User: The target is a C-type lysozyme inhibitor domain-containing protein from Pseudomonas sp. PA15(2017), with this sequence: MPAAALVAACMIQVGCGSAPEERFELPGAGPTEIEKSTYQCEGGTTVAVTYANRGDTSVTLLTPPDEKEVLLVRVIAASGAKYVGDRYEWWTKGDSASYTKYADEEISLQCVETK
The starting design is a 70-residue minibinder: GKLSEEEREYFKKKLYYNFDEFPEEVGIENWKKYSLKELKKIQLEKFEKDFNPKILTRFDKLFLKYLKEN

Computed backbone of the complex, before any changes:
Amino acid sequence: MPAAALVAACMIQVGCGSAPEERFELPGAGPTEIEKSTYQCEGGTTVAVTYANRGDTSVTLLTPPDEKEVLLVRVIAASGAKYVGDRYEWWTKGDSASYTKYADEEISLQCVETK
Amino acid sequence: GKLSEEEREYFKKKLYYNFDEFPEEVGIENWKKYSLKELKKIQLEKFEKDFNPKILTRFDKLFLKYLKEN
Repeated sequence: MPAAALVAACMIQVGCGSAPEERFELPGAGPTEIEKSTYQCEGGTTVAVTYANRGDTSVTLLTPPDEKEVLLVRVIAASGAKYVGDRYEWWTKGDSASYTKYADEEISLQCVETK
Repeated sequence: GKLSEEEREYFKKKLYYNFDEFPEEVGIENWKKYSLKELKKIQLEKFEKDFNPKILTRFDKLFLKYLKEN
């Protein structure tokens, strides 16, 4: 390969002016519906939650106390809305919800939606 | 619109699954002794108590529609 061809290949690979924008889009028909809520939890903790629904697809972005935001996915339950991801569970029932973190010792908080 | 016959069959299976797999959540044992009408009524009461209307999915809305059918 001539040196000019190598430079062109490197310049194409080094096109850092625009990082590739990979966008994750929820599967489903129609628009993604967003609802943001804040909850007051036991122990004086505030938990922020963003609910995102698209058709039958349902997820939430949960910000655990003093931790970075995590993605939870809606799973089957007979009542309320239950979301799970990694070691976290968020289970809503009416204006209330339970937060559970599965670690060496399970942490559970009862939470109520604030206005 | 009314639910199709295929949708009704799907939600009937969902209803039975809820009672079979989550007895503690629905609060009854021996669900097979109850009629479909009775099970729909029990599930509808749980739905109205426990679901937040602001975050219902399309699936939730259709299930609610099924539960409210005679």
How does it sit?

Advisor: The binder's Tyr17, Asn18, Phe22, Glu25, Gln43, Asp50 and Phe51 gather around the target loop from Ile76 to Gly80. The stretch from Lys54 to Asp60 reaches a second target patch, including Glu35, Tyr51, Asn53, Asp56 and Arg74. All structures and outcomes here are computed, with no measured affinities behind them.

User: Each trial alters the best binder so far, the parent sequence. What happens with asparagine 18 to histidine, lysine 49 to arginine and isoleucine 55 to serine?

Advisor: Predicted affinity decreases sharply, and the model cannot place the variant reliably. In the parent sequence, Asn18 touches target Ala78, Lys49 grazes target Gly94, and Ile55 rests against target Glu35 and Tyr51. Small, polar serine may be unable to fill Ile55's space, but the three substitutions cannot be separated.

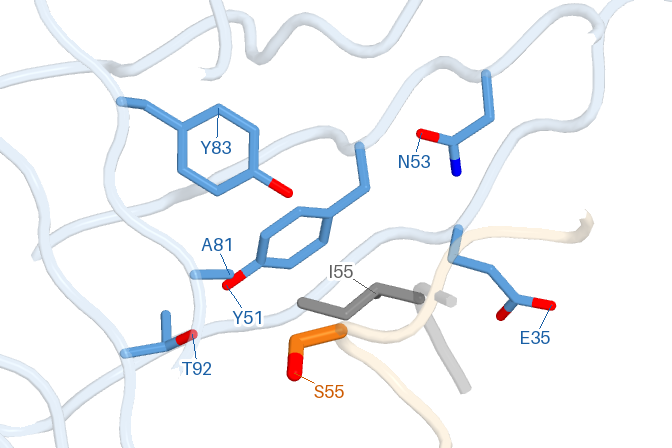
Isoleucine 55 to serine, with the old side chain gray, the new one orange, and target residues including Glu35, Tyr51 and Asn53 blue. Throughout, dashed lines are the polar contacts of just the one model drawn; the text follows the consensus of the predictions, so the two can differ.

User: And phenylalanine 22 to valine?

Advisor: It is expected to hurt. The binder's loop residue Phe22 covers target Ile76, Ala77 and Ala78, whereas valine reaches only Ala78. The smaller side chain probably leaves this hydrophobic patch less buried.

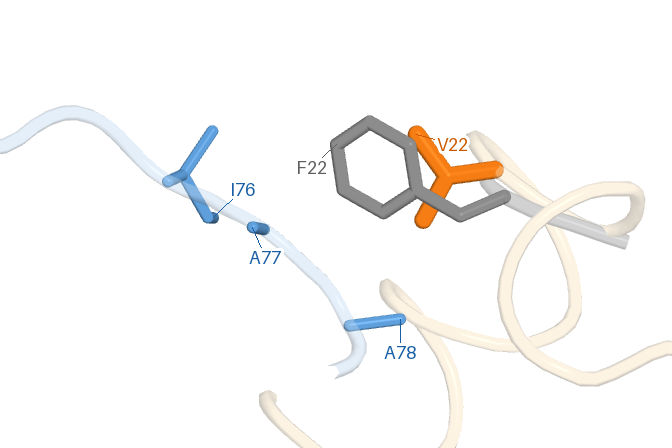
Phenylalanine 22 to valine, beside target Ile76, Ala77 and Ala78.

User: What about lysine 54 to alanine?

Advisor: This is predicted to be tolerated, with no real change. Alanine still touches target Glu35 from its loop, but lysine's salt bridges to target Glu35 and Glu113 disappear. They seem to add little, as is common for charge pairs exposed to water. Lys54 stays.

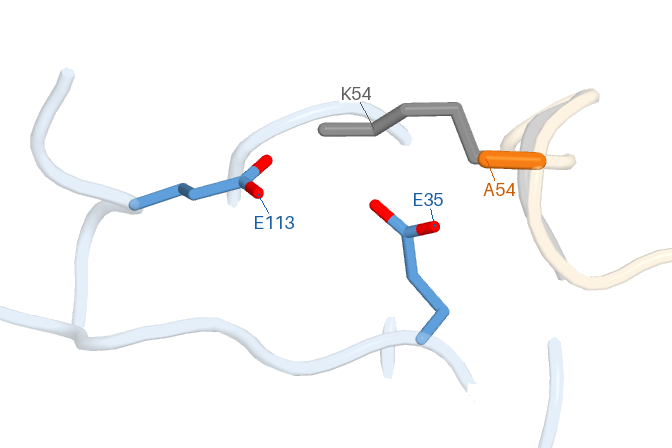
Lysine 54 to alanine, with target Glu35 and Glu113.

User: How do isoleucine 55 to phenylalanine, leucine 56 to isoleucine and arginine 58 to lysine fare together?

Advisor: The variant is less likely to bind, by the model. Phe55 keeps target Tyr51 but leaves Glu35 for Gly80, Ala81 and Thr92, and its backbone hydrogen bond moves from target Asn53 to Arg74. Ile56, like leucine, stays peripheral. Lys58 lacks arginine's salt bridge to target Asp56 and backbone bond to target Gly55. The binder's Phe51 also comes off the target loop, so the larger ring may be shifting its neighbours.

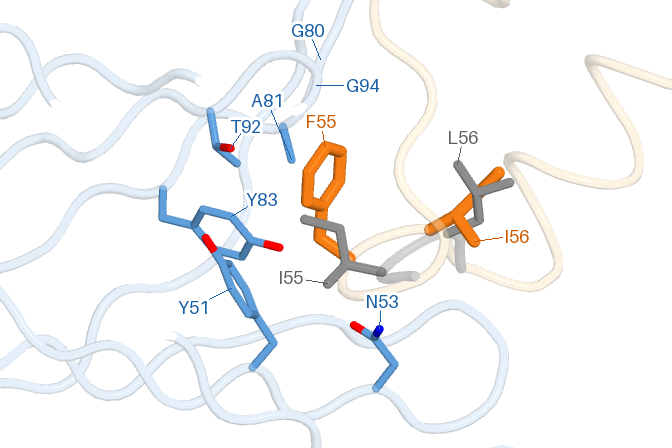
Isoleucine 55 to phenylalanine and leucine 56 to isoleucine, near target Tyr51, Asn53, Gly80, Ala81 and Thr92.

User: What of asparagine 18 to leucine, aspartate 50 to tyrosine and phenylalanine 59 to lysine?

Advisor: Predicted affinity increases, and this becomes the parent sequence. Leu18, in helix 1, adds target Ile76 to the Ala78 contact. Tyr50, in helix 2, gives up aspartate's hydrogen bond to target Ser79 but still lies against Ser79 and Lys93 and keeps the backbone bond to Gly94. Lys59, in helix 3, rests on target Asp56, where phenylalanine made a backbone hydrogen bond. More hydrophobic cover or a positive charge near an acid could each help, but none is tested alone.

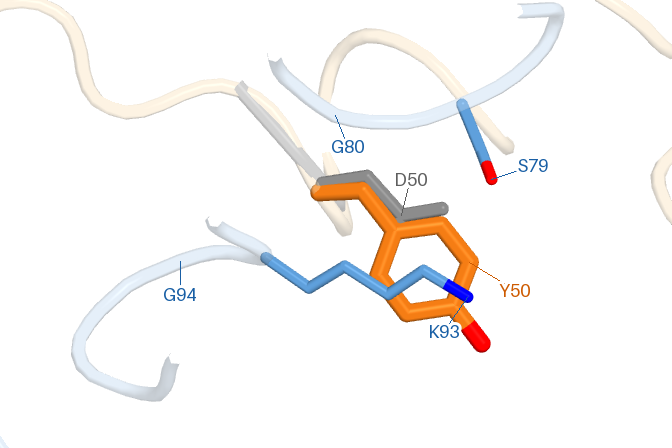
Aspartate 50 to tyrosine, with target Ser79, Gly80, Lys93 and Gly94.

User: Suppose we make valine 26 to phenylalanine, lysine 49 to histidine and threonine 57 to serine?

Advisor: Predicted affinity is essentially unchanged, so none is kept. Phe26 presses on target Ala78, which valine only brushed. His49 loses a faint contact with target Gly94, and Ser57, like threonine, only skims target Asn53 and Arg74. Meanwhile the binder's Leu18 leaves target Ala78, Phe22 leaves Ile76, and Glu25 loses its bond to the Ala78 backbone, so gains and losses may cancel.

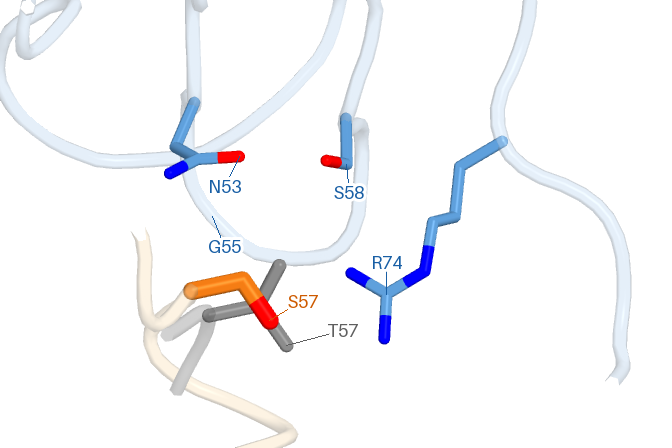
Threonine 57 to serine, near target Asn53, Gly55, Ser58 and Arg74.

User: Does glutamate 25 to aspartate matter?

Advisor: Yes, it is predicted to be damaging. Like glutamate, aspartate reaches from its loop to bond with the backbone of target Ala78 and Ser79 and to touch Trp91. It even adds a hydrogen bond to Ser79 and a salt bridge to target Lys93. The contacts do not explain the decline, although a shorter side chain might make them with more strain.

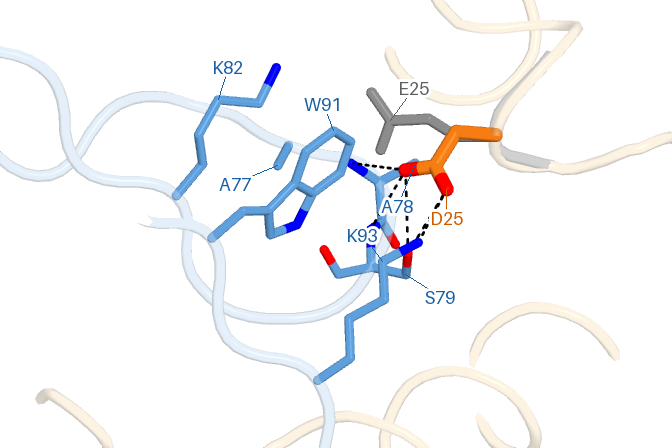
Glutamate 25 to aspartate, among target Ala78, Ser79, Trp91 and Lys93.

User: How about phenylalanine 51 to tyrosine, lysine 54 to alanine and threonine 57 to histidine?

Advisor: By the model, this combination is far less likely to bind. The binder's Tyr51 keeps phenylalanine's contacts with target Ser79 and Gly80 and adds hydrogen bonds to target Arg74 and the Gly80 backbone. His57 presses on target Asn53 and Ser58, which threonine only skimmed, and Ala54 loses the salt bridges. Since Ala54 alone is tolerated in the starting design, crowding by the two larger polar groups is a plausible, unproven cause.

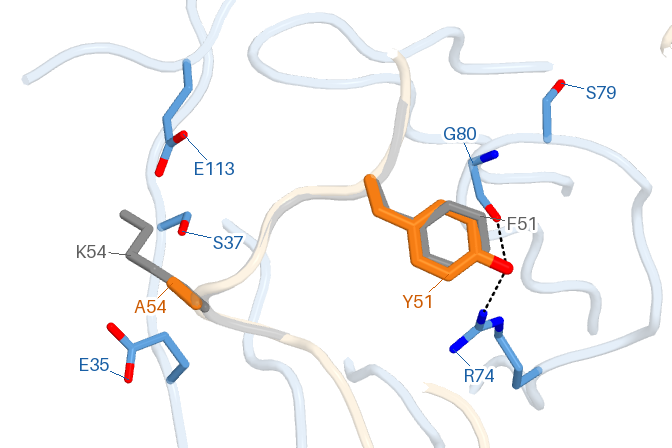
Phenylalanine 51 to tyrosine and lysine 54 to alanine, with target Glu35, Arg74, Ser79, Gly80 and Glu113.

User: And aspartate 20 to glutamate?

Advisor: The model sees little difference in binding, and Asp20 remains. Neither acid makes a lasting target contact from this spot on helix 1, and the charge is the same.

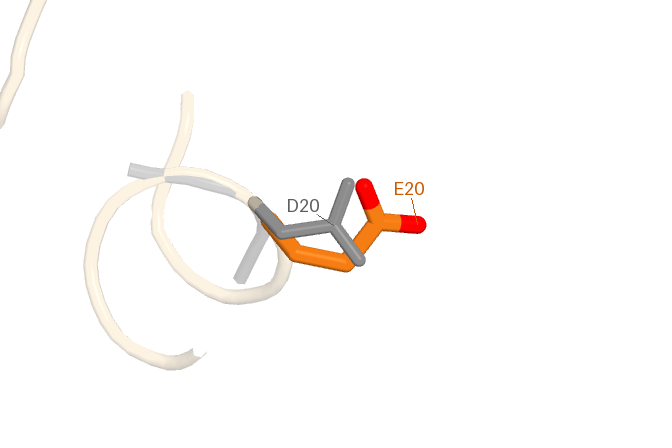
Aspartate 20 to glutamate, with no target residue close enough to draw.

User: What does lysine 14 to tyrosine do?

Advisor: It is predicted to be advantageous and joins the parent sequence. Lysine has no stable target contact, while tyrosine reaches from helix 1 onto target Ile76. The binder's Leu18 gives up Ile76 and Lys59 slips off target Asp56, but Glu25 gains target Ala77 and Arg58 settles against target Gly55. The broad ring probably shields Ile76 well.

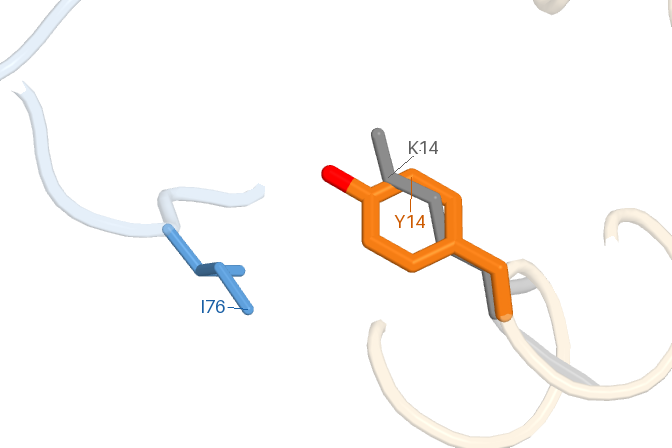
Lysine 14 to tyrosine, beside target Ile76.

User: What comes of phenylalanine 22 to leucine, lysine 49 to arginine and arginine 58 to valine?

Advisor: Together they are expected to hurt badly. Leu22 touches target Ala77 and Ala78 but, like valine, misses Ile76. Val58 keeps the backbone bond to target Gly55 but cannot form the salt bridge with target Asp56. Arg49 stays as marginal as lysine. The binder's Glu25 also loses its bond to the target's Ser79 backbone, while pairing with target Lys82. Positions 22 and 58 are the likelier culprits.

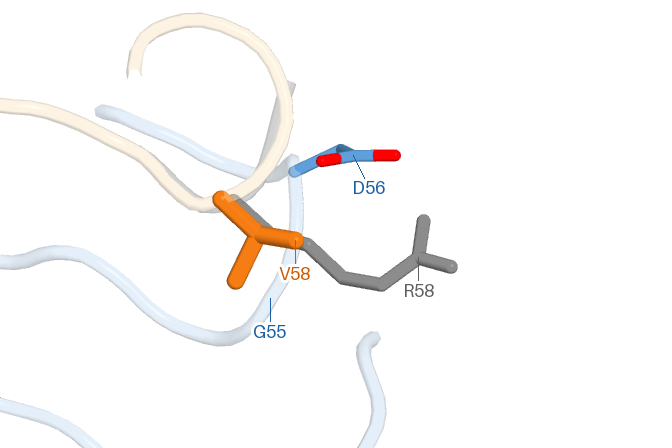
Arginine 58 to valine, with target Gly55 and Asp56.

User: What about valine 26 to serine?

Advisor: It is predicted to be tolerated without benefit, so Val26 stays. Serine loses only a glancing contact with target Ala78, while neighbouring Glu25 trades contact with target Ala77 for a hydrogen bond to target Ser79. This loop position seems undemanding.

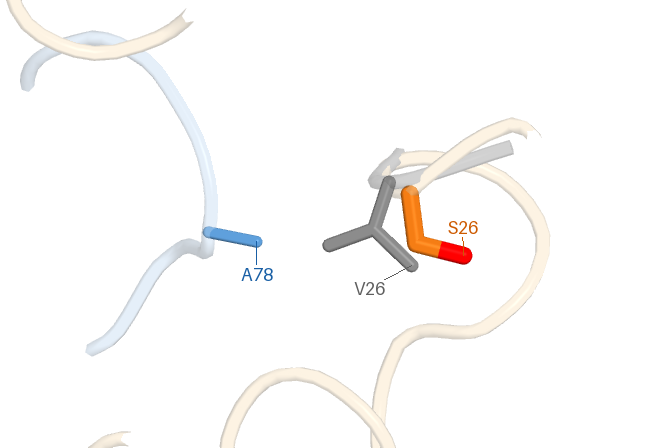
Valine 26 to serine, near target Ala78.

User: And lysine 54 to tyrosine?

Advisor: Predicted affinity decreases. Tyrosine still touches target Glu35 but has no salt bridges, and the binder's Ile55 loses its own Glu35 contact. Alanine gives up those bridges harmlessly in the starting design, so the trouble is more likely the ring's bulk disturbing Ile55.

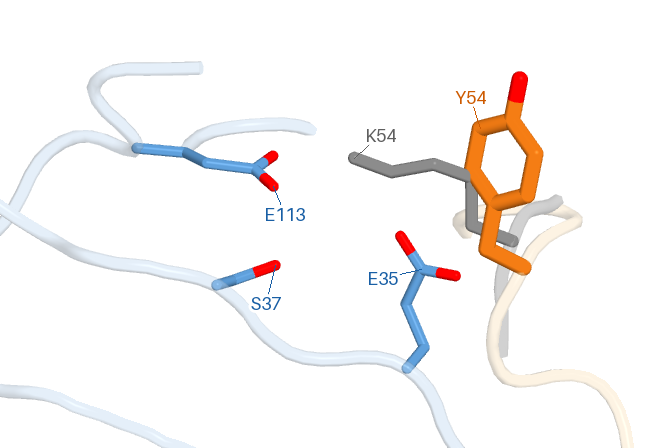
Lysine 54 to tyrosine, with target Glu35, Ser37 and Glu113.

User: How does lysine 46 to leucine fare?

Advisor: The binder is more likely to bind, by the model, and Leu46 enters the parent sequence. Lysine has no steady partner on the target, and leucine only brushes target Ala78, while the binder's Glu25 gains a hydrogen bond to target Ser79. Such small changes explain little. Leucine may steady helix 2, or removing a positive charge near target Lys93 may help.

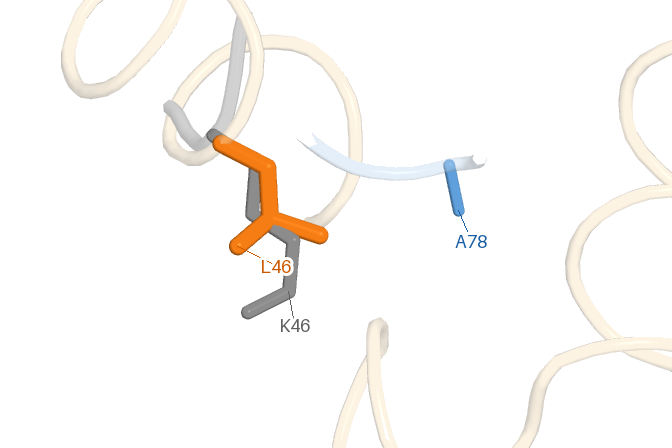
Lysine 46 to leucine, near target Ala78.

User: What happens with aspartate 60 to isoleucine?

Advisor: It is predicted to be severely damaging, and no dependable bound arrangement emerges. Asp60, in helix 3, forms a salt bridge with target Arg74 that isoleucine cannot make. As the only substitution, it suggests that this charge pair anchors the binder, though an effect on the helix is also possible.

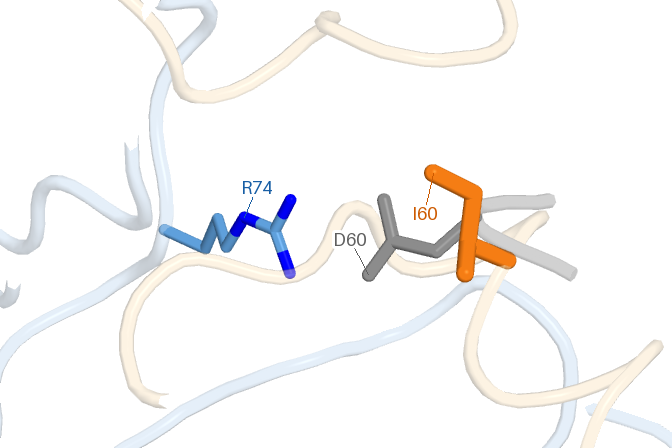
Aspartate 60 to isoleucine, laid onto the parent sequence's pose beside target Arg74.

User: And glutamine 43 to alanine, lysine 49 to aspartate and isoleucine 55 to glycine?

Advisor: Predicted affinity decreases steeply. Ala43, in helix 2, loses glutamine's hydrogen bond to the backbone of target Ala78. The binder's Gly55 loses isoleucine's contacts with target Glu35 and Tyr51 and the backbone bond to Asn53, and may loosen its loop. Asp49, like lysine, only grazes target Gly94. Both target patches are affected, so the blame cannot be pinned on one substitution.

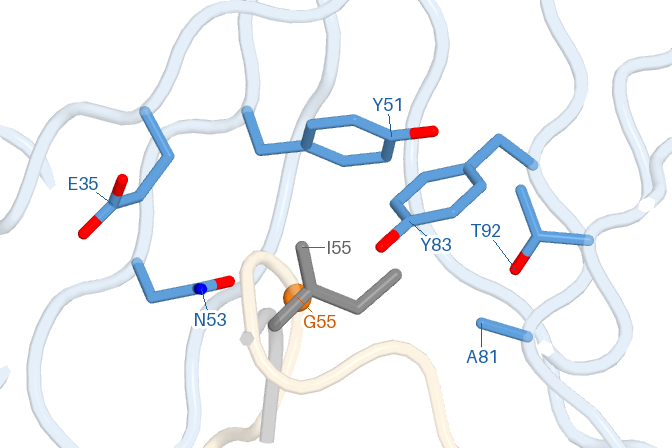
Isoleucine 55 to glycine, with target Glu35, Tyr51, Asn53 and Tyr83 among the residues drawn.

User: Which design comes out best?

Advisor: The one carrying Tyr14, Leu18, Leu46, Tyr50 and Lys59: GKLSEEEREYFKKYLYYLFDEFPEEVGIENWKKYSLKELKKIQLELFEKYFNPKILTRKDKLFLKYLKEN
By the model, it is far more likely to bind than the start, and its interface is predicted with confidence.

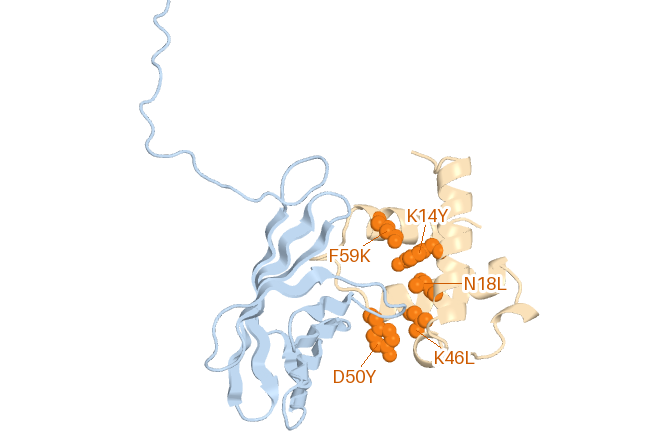
The final complex, with the target pale blue, the binder pale orange, and side chains that differ from the start as orange spheres.

User: So what does this target want from a binder?

Advisor: The predictions favor hydrophobic cover over target Ile76 and Ala78, supplied by the binder's Tyr14, Tyr17, Leu18 and Phe22, with hydrogen bonds to that loop's backbone from Glu25 and Gln43. They also favor leucine at binder position 46 and, as part of a group, Tyr50 against target Lys93 and Lys59 near target Asp56.

At the second patch, they favor an acid at binder position 60 facing target Arg74. Ile55 against target Tyr51 and Arg58 paired with target Asp56 also look worth keeping, though that evidence comes from combined substitutions. Binder positions 20 and 26 appear forgiving, and the charge at 54 seems dispensable.

The predictions argue against shrinking Phe22, shortening Glu25, placing a bulky ring at 54 or making position 60 hydrophobic. Extra polar contacts alone do not ensure better predicted binding.